Reading a Binder Against a TOBE Domain, One Design at a Time

The target is a TOBE domain-containing protein from Lactobacillales, and the sequence used may be just one domain of it. The binder is a 94-residue minibinder with three helices.

Target sequence: MILAICHFFTVQLVDNHINEQNGHFSLEVPDGCLKVLKAKGYSGKKLIFGIRPEDIHRDNAFLKVFPQATMKTTINVSELLGAESQLYCKIGAEEFIAKVNSRDHIAPGEVVTVGMDINKGHFFDPETETTVY
Starting binder sequence: VKLSKKERKEIREIRRNARKFRKKLEKREKRLERELRRAKRKGDKRKARVLKYRLKFLRKDIRDARKLEKMKSKNKVAGLVIFFYDIYLFYKNQ

Co-folded model of the target and the binder:
């Protein structure tokens, strides 16, 4: 059971993308979420993007349908937990967990592609720590 | 400005649940620390590496739960409330 429910990234909203503060990823924001963020005045602004381990995907179905929501990450270690794998991921200095339905063995240090289901993500104001979306 | 009676009740309930959850996490932390010591004694490097990462994220969750236990206003910790509300729902629906 994973106890780290959300992983947080500092991002900037530029047009229809959230860009991670150190340049490690750029993800397209779905239209529904984008309209809300823009209506609340966050165009060009920093946001905290939160996503749960189970909303990070490795399966080809997700990656092929949403290629603009994918990113490369380095696997520090992987752990098989029945039908799922728990991936301990690194991107720059940031570490996060992805809980994927793949049972593939992934060697430590291997770079893989994961997809983030931004429709299930959360956005917070970095100064007030209040929910934006 | 003083919180309403309803708002104070909601905050007390959130803090109570965060305290219960933190204590559960601390018991798990002690268990994982014992497992890590055992894995190191056995020379099981892969298991020790997994347990080190598990503890790292678990300790972050413990710190976040403590922040929520000290909550005075829903607005300042709304993101953490959503974060721990998801955890609460997960455990309640098991």
């Amino acid at each position: 059971m994973i106890l780290a429910i959300c992983h947080f990234f500092t991002v900037q909203l530029v047009d229809n993308h959230i860009n991670e503060q150190n340049g490690h990823f750029s993800l397209e924001v779905p239209d529904g979420c984008l309209k809300v963020l823009k209506a609340k005045g966050y165009s060009g602004k920093k946001l905290i993007f939160g996503i749960r381990p189970e909303d990070i995907h490795r399966d080809n179905a997700f990656l092929k349908v949403f290629p603009q929501a994918t990113m490369k990450t380095t696997i520090n270690v992987s752990e098989l937990l029945g039908a799922e794998s728990q991936l301990y991921c690194k991107i720059g200095a940031e570490e996060f967990i992805a809980k994927v339905n793949s049972r593939d063995h992934i060697a430590p240090g291997e770079v893989v592609t994961v997809g983030m289901d931004i429709n299930k993500g959360h956005f917070f104001d970095p100064e007030t720590e209040t929910t934006v979306y | 400005v003083k919180l309403s009676k309803k708002e104070r009740k909601e905050i007390r309930e959130i803090r109570r649940n965060a305290r219960k959850f933190r204590k559960k996490l601390e018991k798990r932390e002690k268990r994982l620390e014992r497992e890590l010591r055992r894995a190191k004694r056995k020379g099981d490097k892969r298991k020790a590496r997994v347990l080190k990462y598990r503890l790292k994220f678990l300790r972050k969750d413990i710190r976040d739960a403590r922040k929520l236990e000290k909550m005075k206003s829903k607005n300042k910790v709304a993101g953490l409330v959503i974060f721990f509300y998801d955890i609460y729902l997960f455990y309640k629906n098991q």

Structures and outcomes here are all computed, not measured, so experiments might show different binding effects.

In the starting design, the binder's helix 2 does much of the work. Phe57 packs on the target's Ala4, His7, Tyr88, Glu95, Phe96 and Ile97. Nearby, Tyr53 and Arg49 meet target Asn76 and Val77, Arg54 forms a salt bridge with target Glu79, and Lys56 forms one with target Glu95. Helix 1 reaches target Met1 and Leu3. Helix 3 brings Phe83 and Ile87 to the target's Ile5 region, and Asp86 to target Arg52. Each design below changes the best design so far, and each question is a chance to guess before reading on.

Q: Is the R49K, Y53M, R54W, D86N variant a weaker or stronger partner for the target?
A: Much weaker, by prediction, so the starting design stays the best so far. The model finds no placement it can trust, so the new contacts can't be read. What is at stake is clearer: Arg54 and Asp86 each form a salt bridge, with target Glu79 and Arg52. Trp54 and Asn86 carry no charge to replace them, which may contribute.

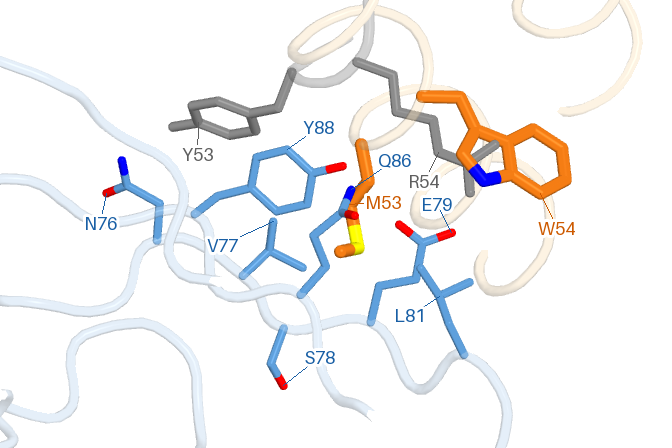
Close-up of R54W and Y53M laid onto the earlier design's pose, with the old side chains gray, the new ones orange and the target's residues, including Glu79 and Tyr88, blue. Throughout, dashed lines are the polar contacts of just the one model drawn; the text goes by what most predictions agree on, which may be fewer bonds.

Q: True or false: F90V with Q94W strengthens binding to the target.
A: False; predicted binding is essentially unchanged, and the best design so far stays as it is. Phe90, on helix 3, and Gln94, in the loop after it, have no steady target contact before or after the mutations. That probably explains the small effect. Minor packing changes appear elsewhere.

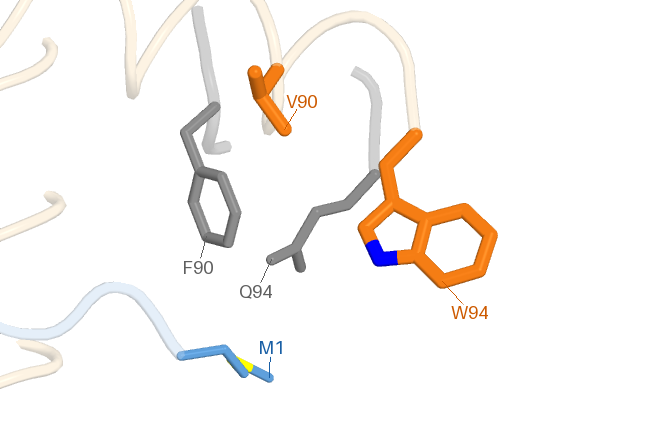
Close-up of Q94W and F90V, with target Met1.

Q: Claim: the R49V, F57L variant is a better binder than the best design so far. Agree or disagree?
A: Disagree; it is predicted to bind far worse, and it is set aside. Again there is no reliable placement. Before the change, helix 2's Phe57 covers six target residues, while Arg49 hydrogen-bonds to the backbone of target Asn76 and packs on Val77. Leucine lacks phenylalanine's aromatic ring and valine can't make arginine's hydrogen bond, so both losses may matter. The design can't separate them.

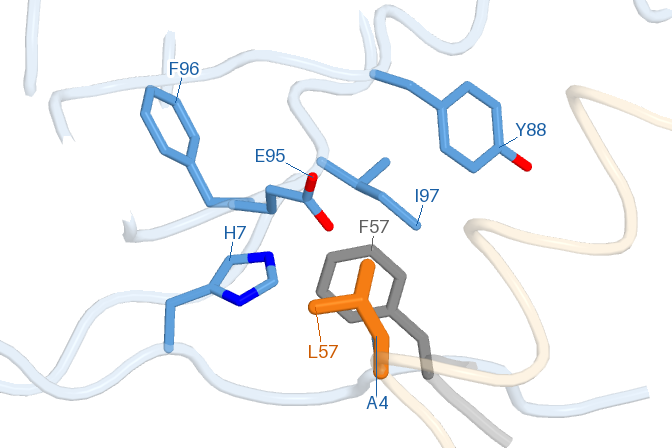
Close-up of F57L, with target residues including His7, Tyr88 and Phe96.

Q: Does the R28Y, Y53N, K60F, I87V variant hold on to the target more tightly?
A: Seemingly not; its predicted grip loosens badly, and the best design so far is kept. No trustworthy placement emerges. Tyr53 had packed on target Asn76, Val77 and Tyr88, and asparagine is smaller and not aromatic, a likely handicap. Arg28's hydrogen bond to the backbone of Met1 and Ile87's packing on Ile5 are also put at risk, so the blame stays shared.

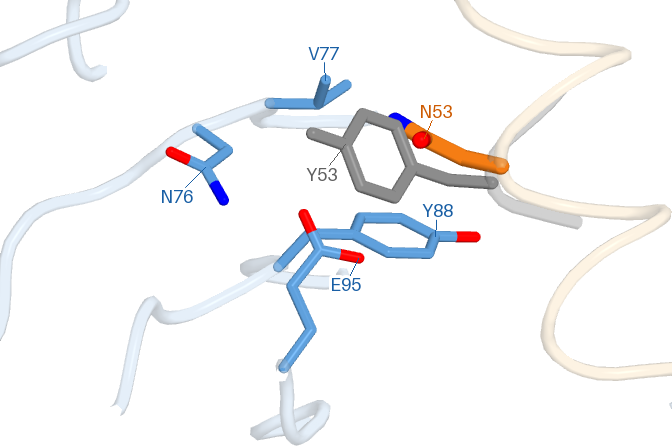
Close-up of Y53N, with target Asn76, Val77, Tyr88 and Glu95.

Q: Is the R46H, F90E variant a weaker or stronger partner for the target?
A: Stronger, it appears, and this predicted gain makes it the new best design. On helix 2, His46 keeps the hydrogen bond that Arg46 made to the backbone of target Ser78. On helix 3, Phe90 had no steady contact, whereas Glu90 forms a salt bridge with target Arg52. The new pairing of opposite charges plausibly helps, though the pose also shifts and the two mutations arrive together.

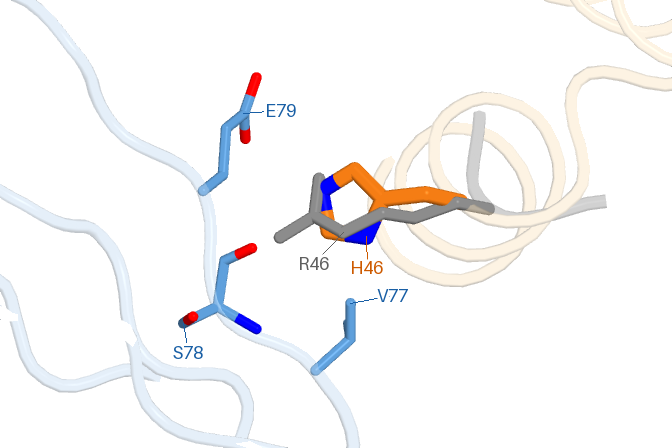
Close-up of R46H, with target Val77, Ser78 and Glu79.

Q: True or false: R49L, Y53F, G79F and F84H together strengthen binding to the target.
A: False; predicted binding is essentially unchanged, so the best design so far carries on. Leu49 and Phe53 keep their packing but lose hydrogen bonds to target Asn76. At the start of helix 3, Phe79 packs on target Phe8, Phe124 and Glu129, while His84 loses Phe84's packing on Ile5 and Cys6. Gains and losses may roughly cancel.

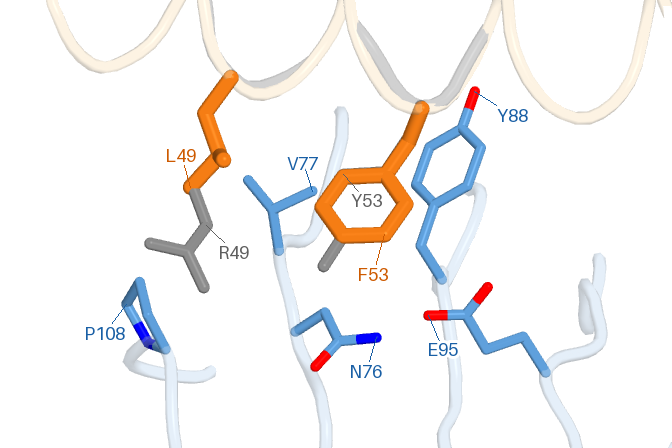
Close-up of Y53F and R49L, with target residues including Val77, Tyr88 and Pro108.

Q: Claim: the L25V, Y53W variant is a better binder than the best design so far. Agree or disagree?
A: Disagree; it is predicted to bind worse, and it is not kept. Leu25, on helix 1, has no steady contact in this pose, and neither does Val25. Trp53 keeps the packing on target Asn76, Val77 and Tyr88 and adds Glu95, but loses the hydrogen bond to Asn76. That loss may count, but the contacts don't fully explain the drop.

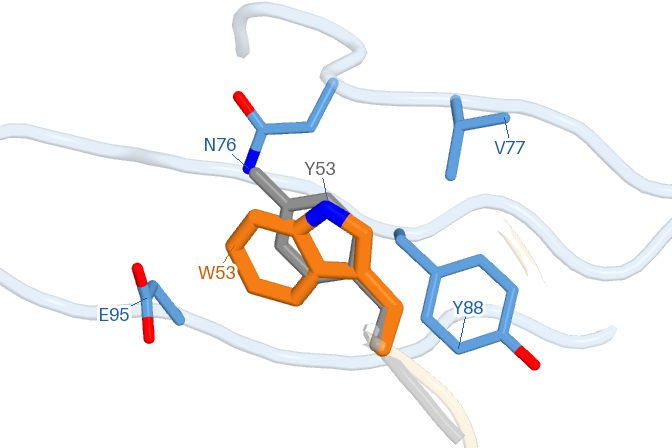
Close-up of Y53W, with target Asn76, Val77, Tyr88 and Glu95.

Q: Does the R49L, G79D, D86E, I87L variant hold on to the target more tightly?
A: Seemingly yes, by prediction, and it becomes the new best design. Asp79 keeps the backbone-to-backbone hydrogen bond with target Glu129 and adds packing and hydrogen bonds at Thr130 and Thr131. A polar side chain suits those threonines, a likely part of the gain. Leu49 gives up a hydrogen bond but packs on Val77 and Pro108. Leu87 keeps Ile87's contacts, and residue 86 touches nothing steadily either way.

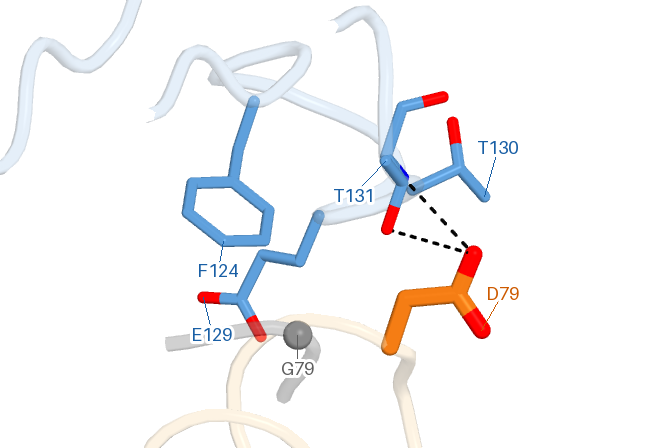
Close-up of G79D, with target Phe124, Glu129, Thr130 and Thr131.

Q: Is the Y53H, Y88M variant a weaker or stronger partner for the target?
A: Stronger, it appears; the prediction improves and this is the new best design. His53 still packs on target Asn76, Val77 and Tyr88, and it adds packing and a hydrogen bond at Glu95. A ring that is also polar seems to fit this mixed patch. The binder's own residue 88, on helix 3, has only slight contact before and after.

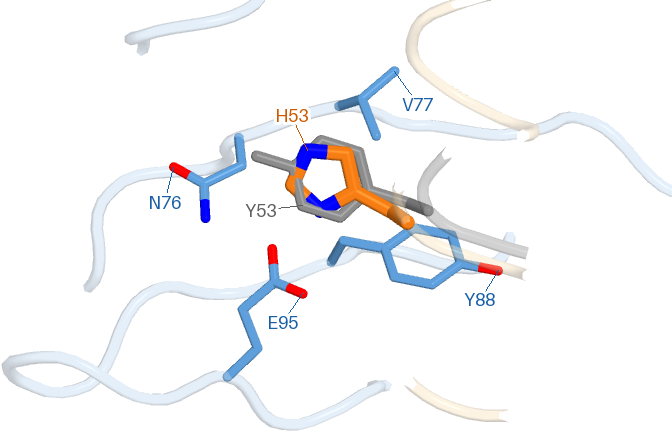
Close-up of Y53H, with target Asn76, Val77, Tyr88 and Glu95.

Q: True or false: K60Y with D64A strengthens binding to the target.
A: False; predicted binding is essentially unchanged, and the best design so far stands. Both residues are on helix 2. Tyr60 packs on target Ile2 but loses Lys60's salt bridge with Glu94, and Ala64 loses Asp64's hydrogen bonds to the backbone of Met1 and Ile2. New packing by Lys56 on Glu95 and Phe84 on Leu3 may offset this.

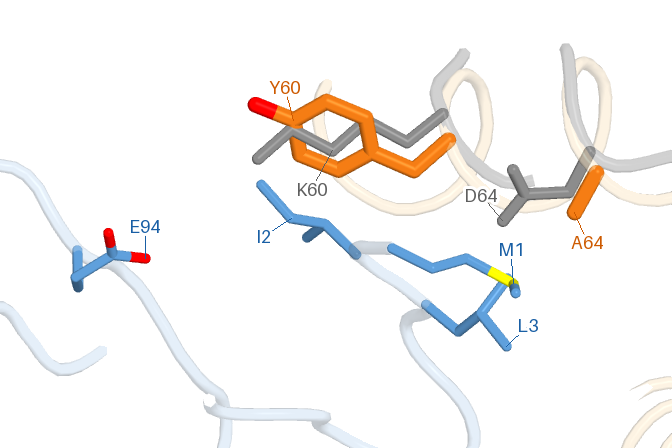
Close-up of K60Y and D64A, with target Met1, Ile2, Leu3 and Glu94.

Q: Claim: the F57Y, K60R, A78S, L80E variant is a better binder than the best design so far. Agree or disagree?
A: Disagree; it is predicted to bind worse, and it is dropped. Tyr57 keeps most of the packing and gains hydrogen bonds around target Glu95 and Phe96. Arg60 gives up the salt bridge with Glu94, and Ser78 packs on Glu129. On helix 3, Glu80 puts a charge beside greasy Phe8, Ile48 and Phe124, a plausible cost, though not an isolated one.

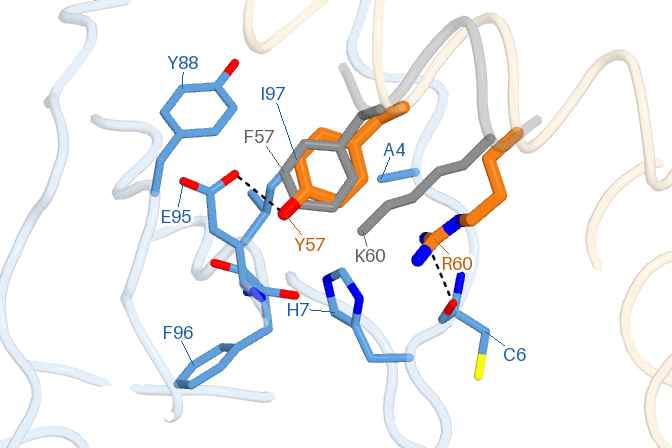
Close-up of F57Y and K60R, with target residues including Cys6, Tyr88 and Glu95.

Q: Does the K60Y, A78S variant hold on to the target more tightly?
A: Seemingly not; its predicted grip stays similar, and the best design so far is unchanged. Tyr60 loses the salt bridge with target Glu94 and only grazes Ile2. In the loop before helix 3, Ser78 gains a hydrogen bond to Glu129, while His53 loses its bond to Glu95. These exchanges may balance.

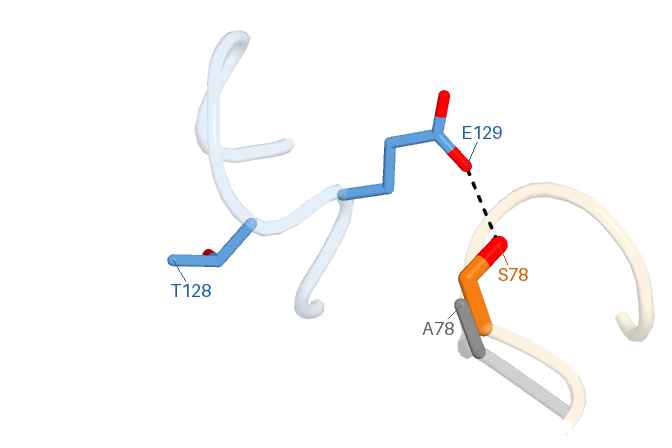
Close-up of A78S, with target Thr128 and Glu129.

Q: Is the K60E, A78I, L80E, E90R variant a weaker or stronger partner for the target?
A: Much weaker, by prediction, so it is not carried forward. Glu60 now sits near target Glu94, like charge against like, and Arg90 loses the salt bridge with Arg52. Glu80 and Ile78 have no steady contact, and the pose shifts. Reversing two charges that had matched the target is a likely contributor among the four mutations.

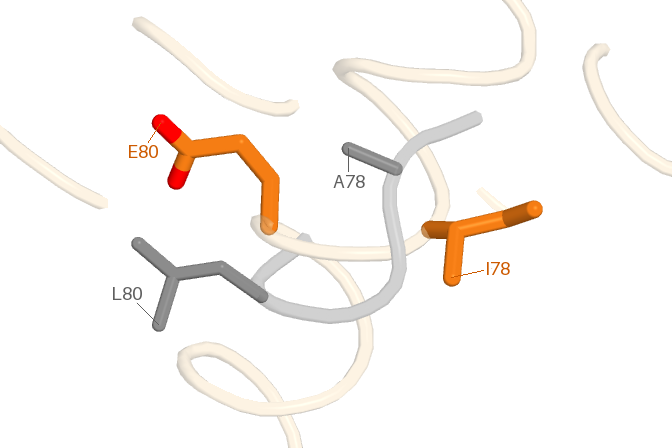
Close-up of L80E and A78I, with the old binder laid onto the new pose and no target residue close enough to be drawn.

Q: True or false: H46Y with R54I strengthens binding to the target.
A: False; binding is predicted to get much weaker, and the best design so far remains. Tyr46 keeps the hydrogen bond to the backbone of target Ser78 and even adds packing on Pro108. Ile54 still packs on Glu79 but, being uncharged, can't keep Arg54's salt bridge. That loss probably hurts, though the pose shifts too.

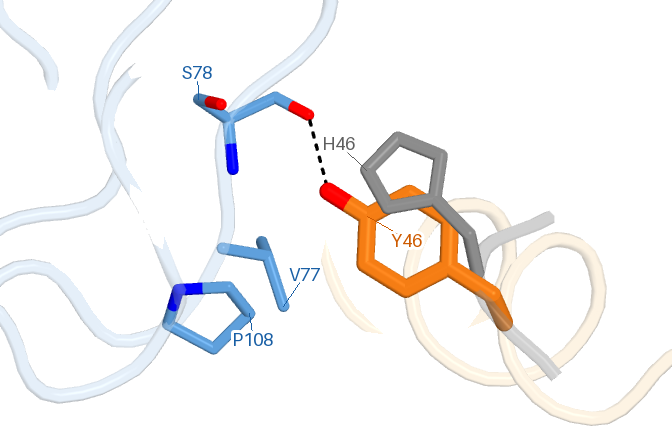
Close-up of H46Y, with target Val77, Ser78 and Pro108.

Q: Claim: the L49V, D79R variant is a better binder than the best design so far. Agree or disagree?
A: Disagree; it is predicted to bind far worse, and it is rejected. Val49 still packs on target Val77. Arg79 turns up against Phe8 and Phe124 instead, losing Asp79's contacts with Glu129, Thr130 and Thr131 as the pose shifts. Losing that polar anchor is the likelier problem, though the mutations are not tested apart.

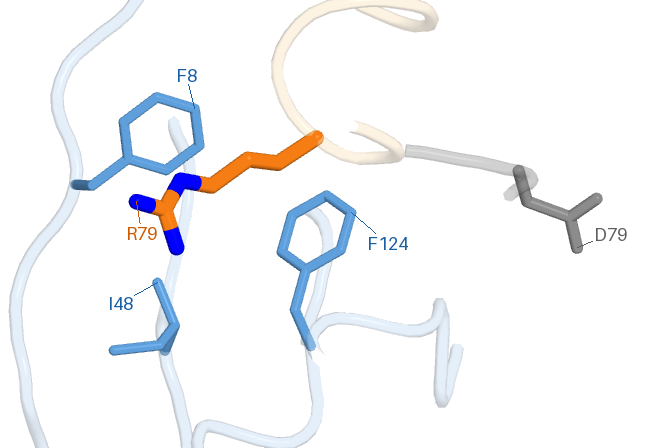
Close-up of D79R, with the old binder laid onto the new pose and target Phe8, Ile48 and Phe124.

Q: Does the I11A, A78S variant hold on to the target more tightly?
A: Seemingly not; its predicted grip stays similar, and nothing is carried forward. Residue 11, on helix 1, has no steady target contact before or after. Ser78 again gains a hydrogen bond to target Glu129 while His53 loses its contacts with Glu95, perhaps an even trade.

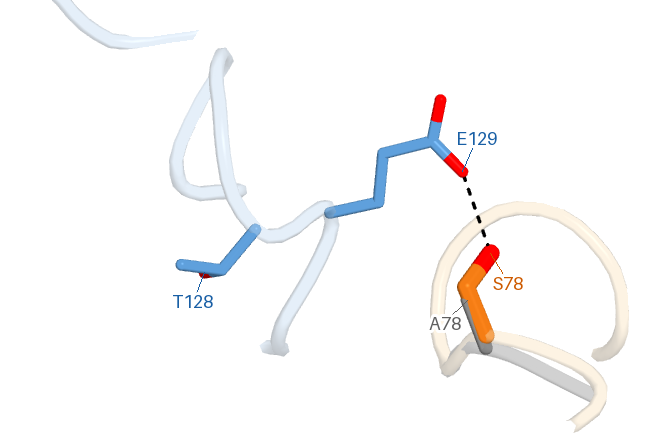
Close-up of A78S, made alongside I11A, with target Thr128 and Glu129.

Q: Is the E26Q, K60Y variant a weaker or stronger partner for the target?
A: Apparently neither; the prediction is about level, and the best design so far stays. Residue 26, on helix 1, touches nothing steadily in either form. Tyr60 loses the salt bridge with target Glu94 and merely brushes Glu95, while Lys56 picks up packing on Glu95, which may compensate.

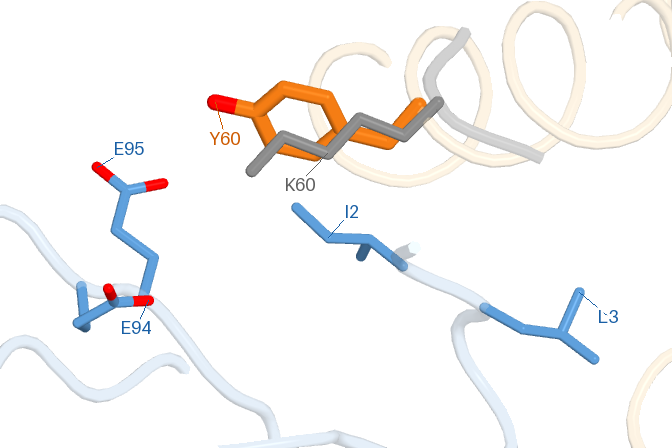
Close-up of K60Y, with target Ile2, Leu3, Glu94 and Glu95.

Q: True or false: F57H with L80A strengthens binding to the target.
A: False; binding is predicted to get weaker, and this design is not kept. His57 gains a hydrogen bond to target Glu95 but loses packing on Leu3 and His7. Ala80 still meets Phe8 and Phe124 but loses its contacts with Glu129. Less greasy surface at both positions may explain the drop.

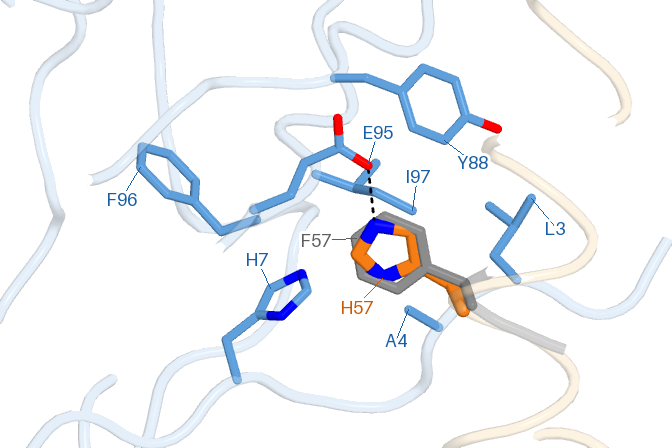
Close-up of F57H, with target residues including Leu3, His7, Tyr88 and Phe96.

The overall best is therefore the Y53H, Y88M design, which also carries R46H, F90E, R49L, G79D, D86E and I87L. It is predicted to be far better than the start, with a confident interface.

Final binder sequence: VKLSKKERKEIREIRRNARKFRKKLEKREKRLERELRRAKRKGDKHKALVLKHRLKFLRKDIRDARKLEKMKSKNKVADLVIFFYELMLEYKNQ

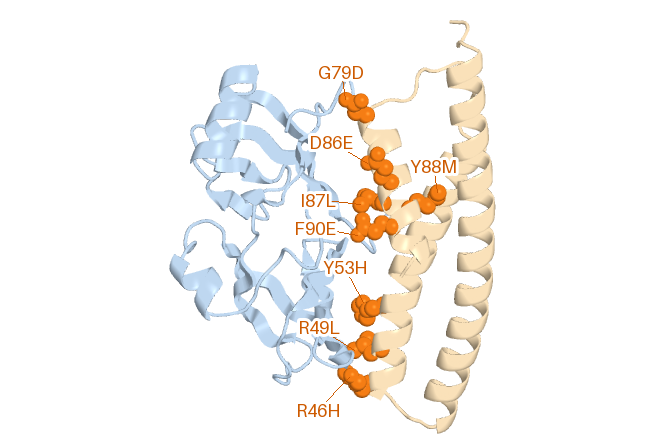
The whole final complex, target pale blue and binder pale orange, with the side chains that differ from the start as orange spheres.

What does this target want from a binder? The predictions favor a large aromatic at 57, against target Tyr88, Phe96 and Ile97; leucine, tyrosine and histidine there all appear in weaker designs, though never alone. At 80, leucine suits target Phe8 and Phe124, and designs with glutamate or alanine fall behind, again in company. Position 53 favors a ring with some polarity: histidine is in the best design, phenylalanine in a level one, and tryptophan, methionine and asparagine in weaker ones. Its hydrogen bond to Glu95 seems dispensable, since several level designs lose it.

Charge should match. Arginine at 54 faces target Glu79, and glutamate at 90 faces Arg52. Aspartate at 79 suits Thr130 and Thr131, while arginine there accompanies a large loss. Position 60 is more forgiving: lysine pairs with Glu94, yet tyrosine keeps designs level. Glutamate there is best avoided. Leucine at 49 is enough to cover Val77, and serine at 78 brings no clear gain. Above all, the predictions favor keeping the greasy core greasy and avoiding like charges face to face, with the caution that most of these mutations were tried in groups.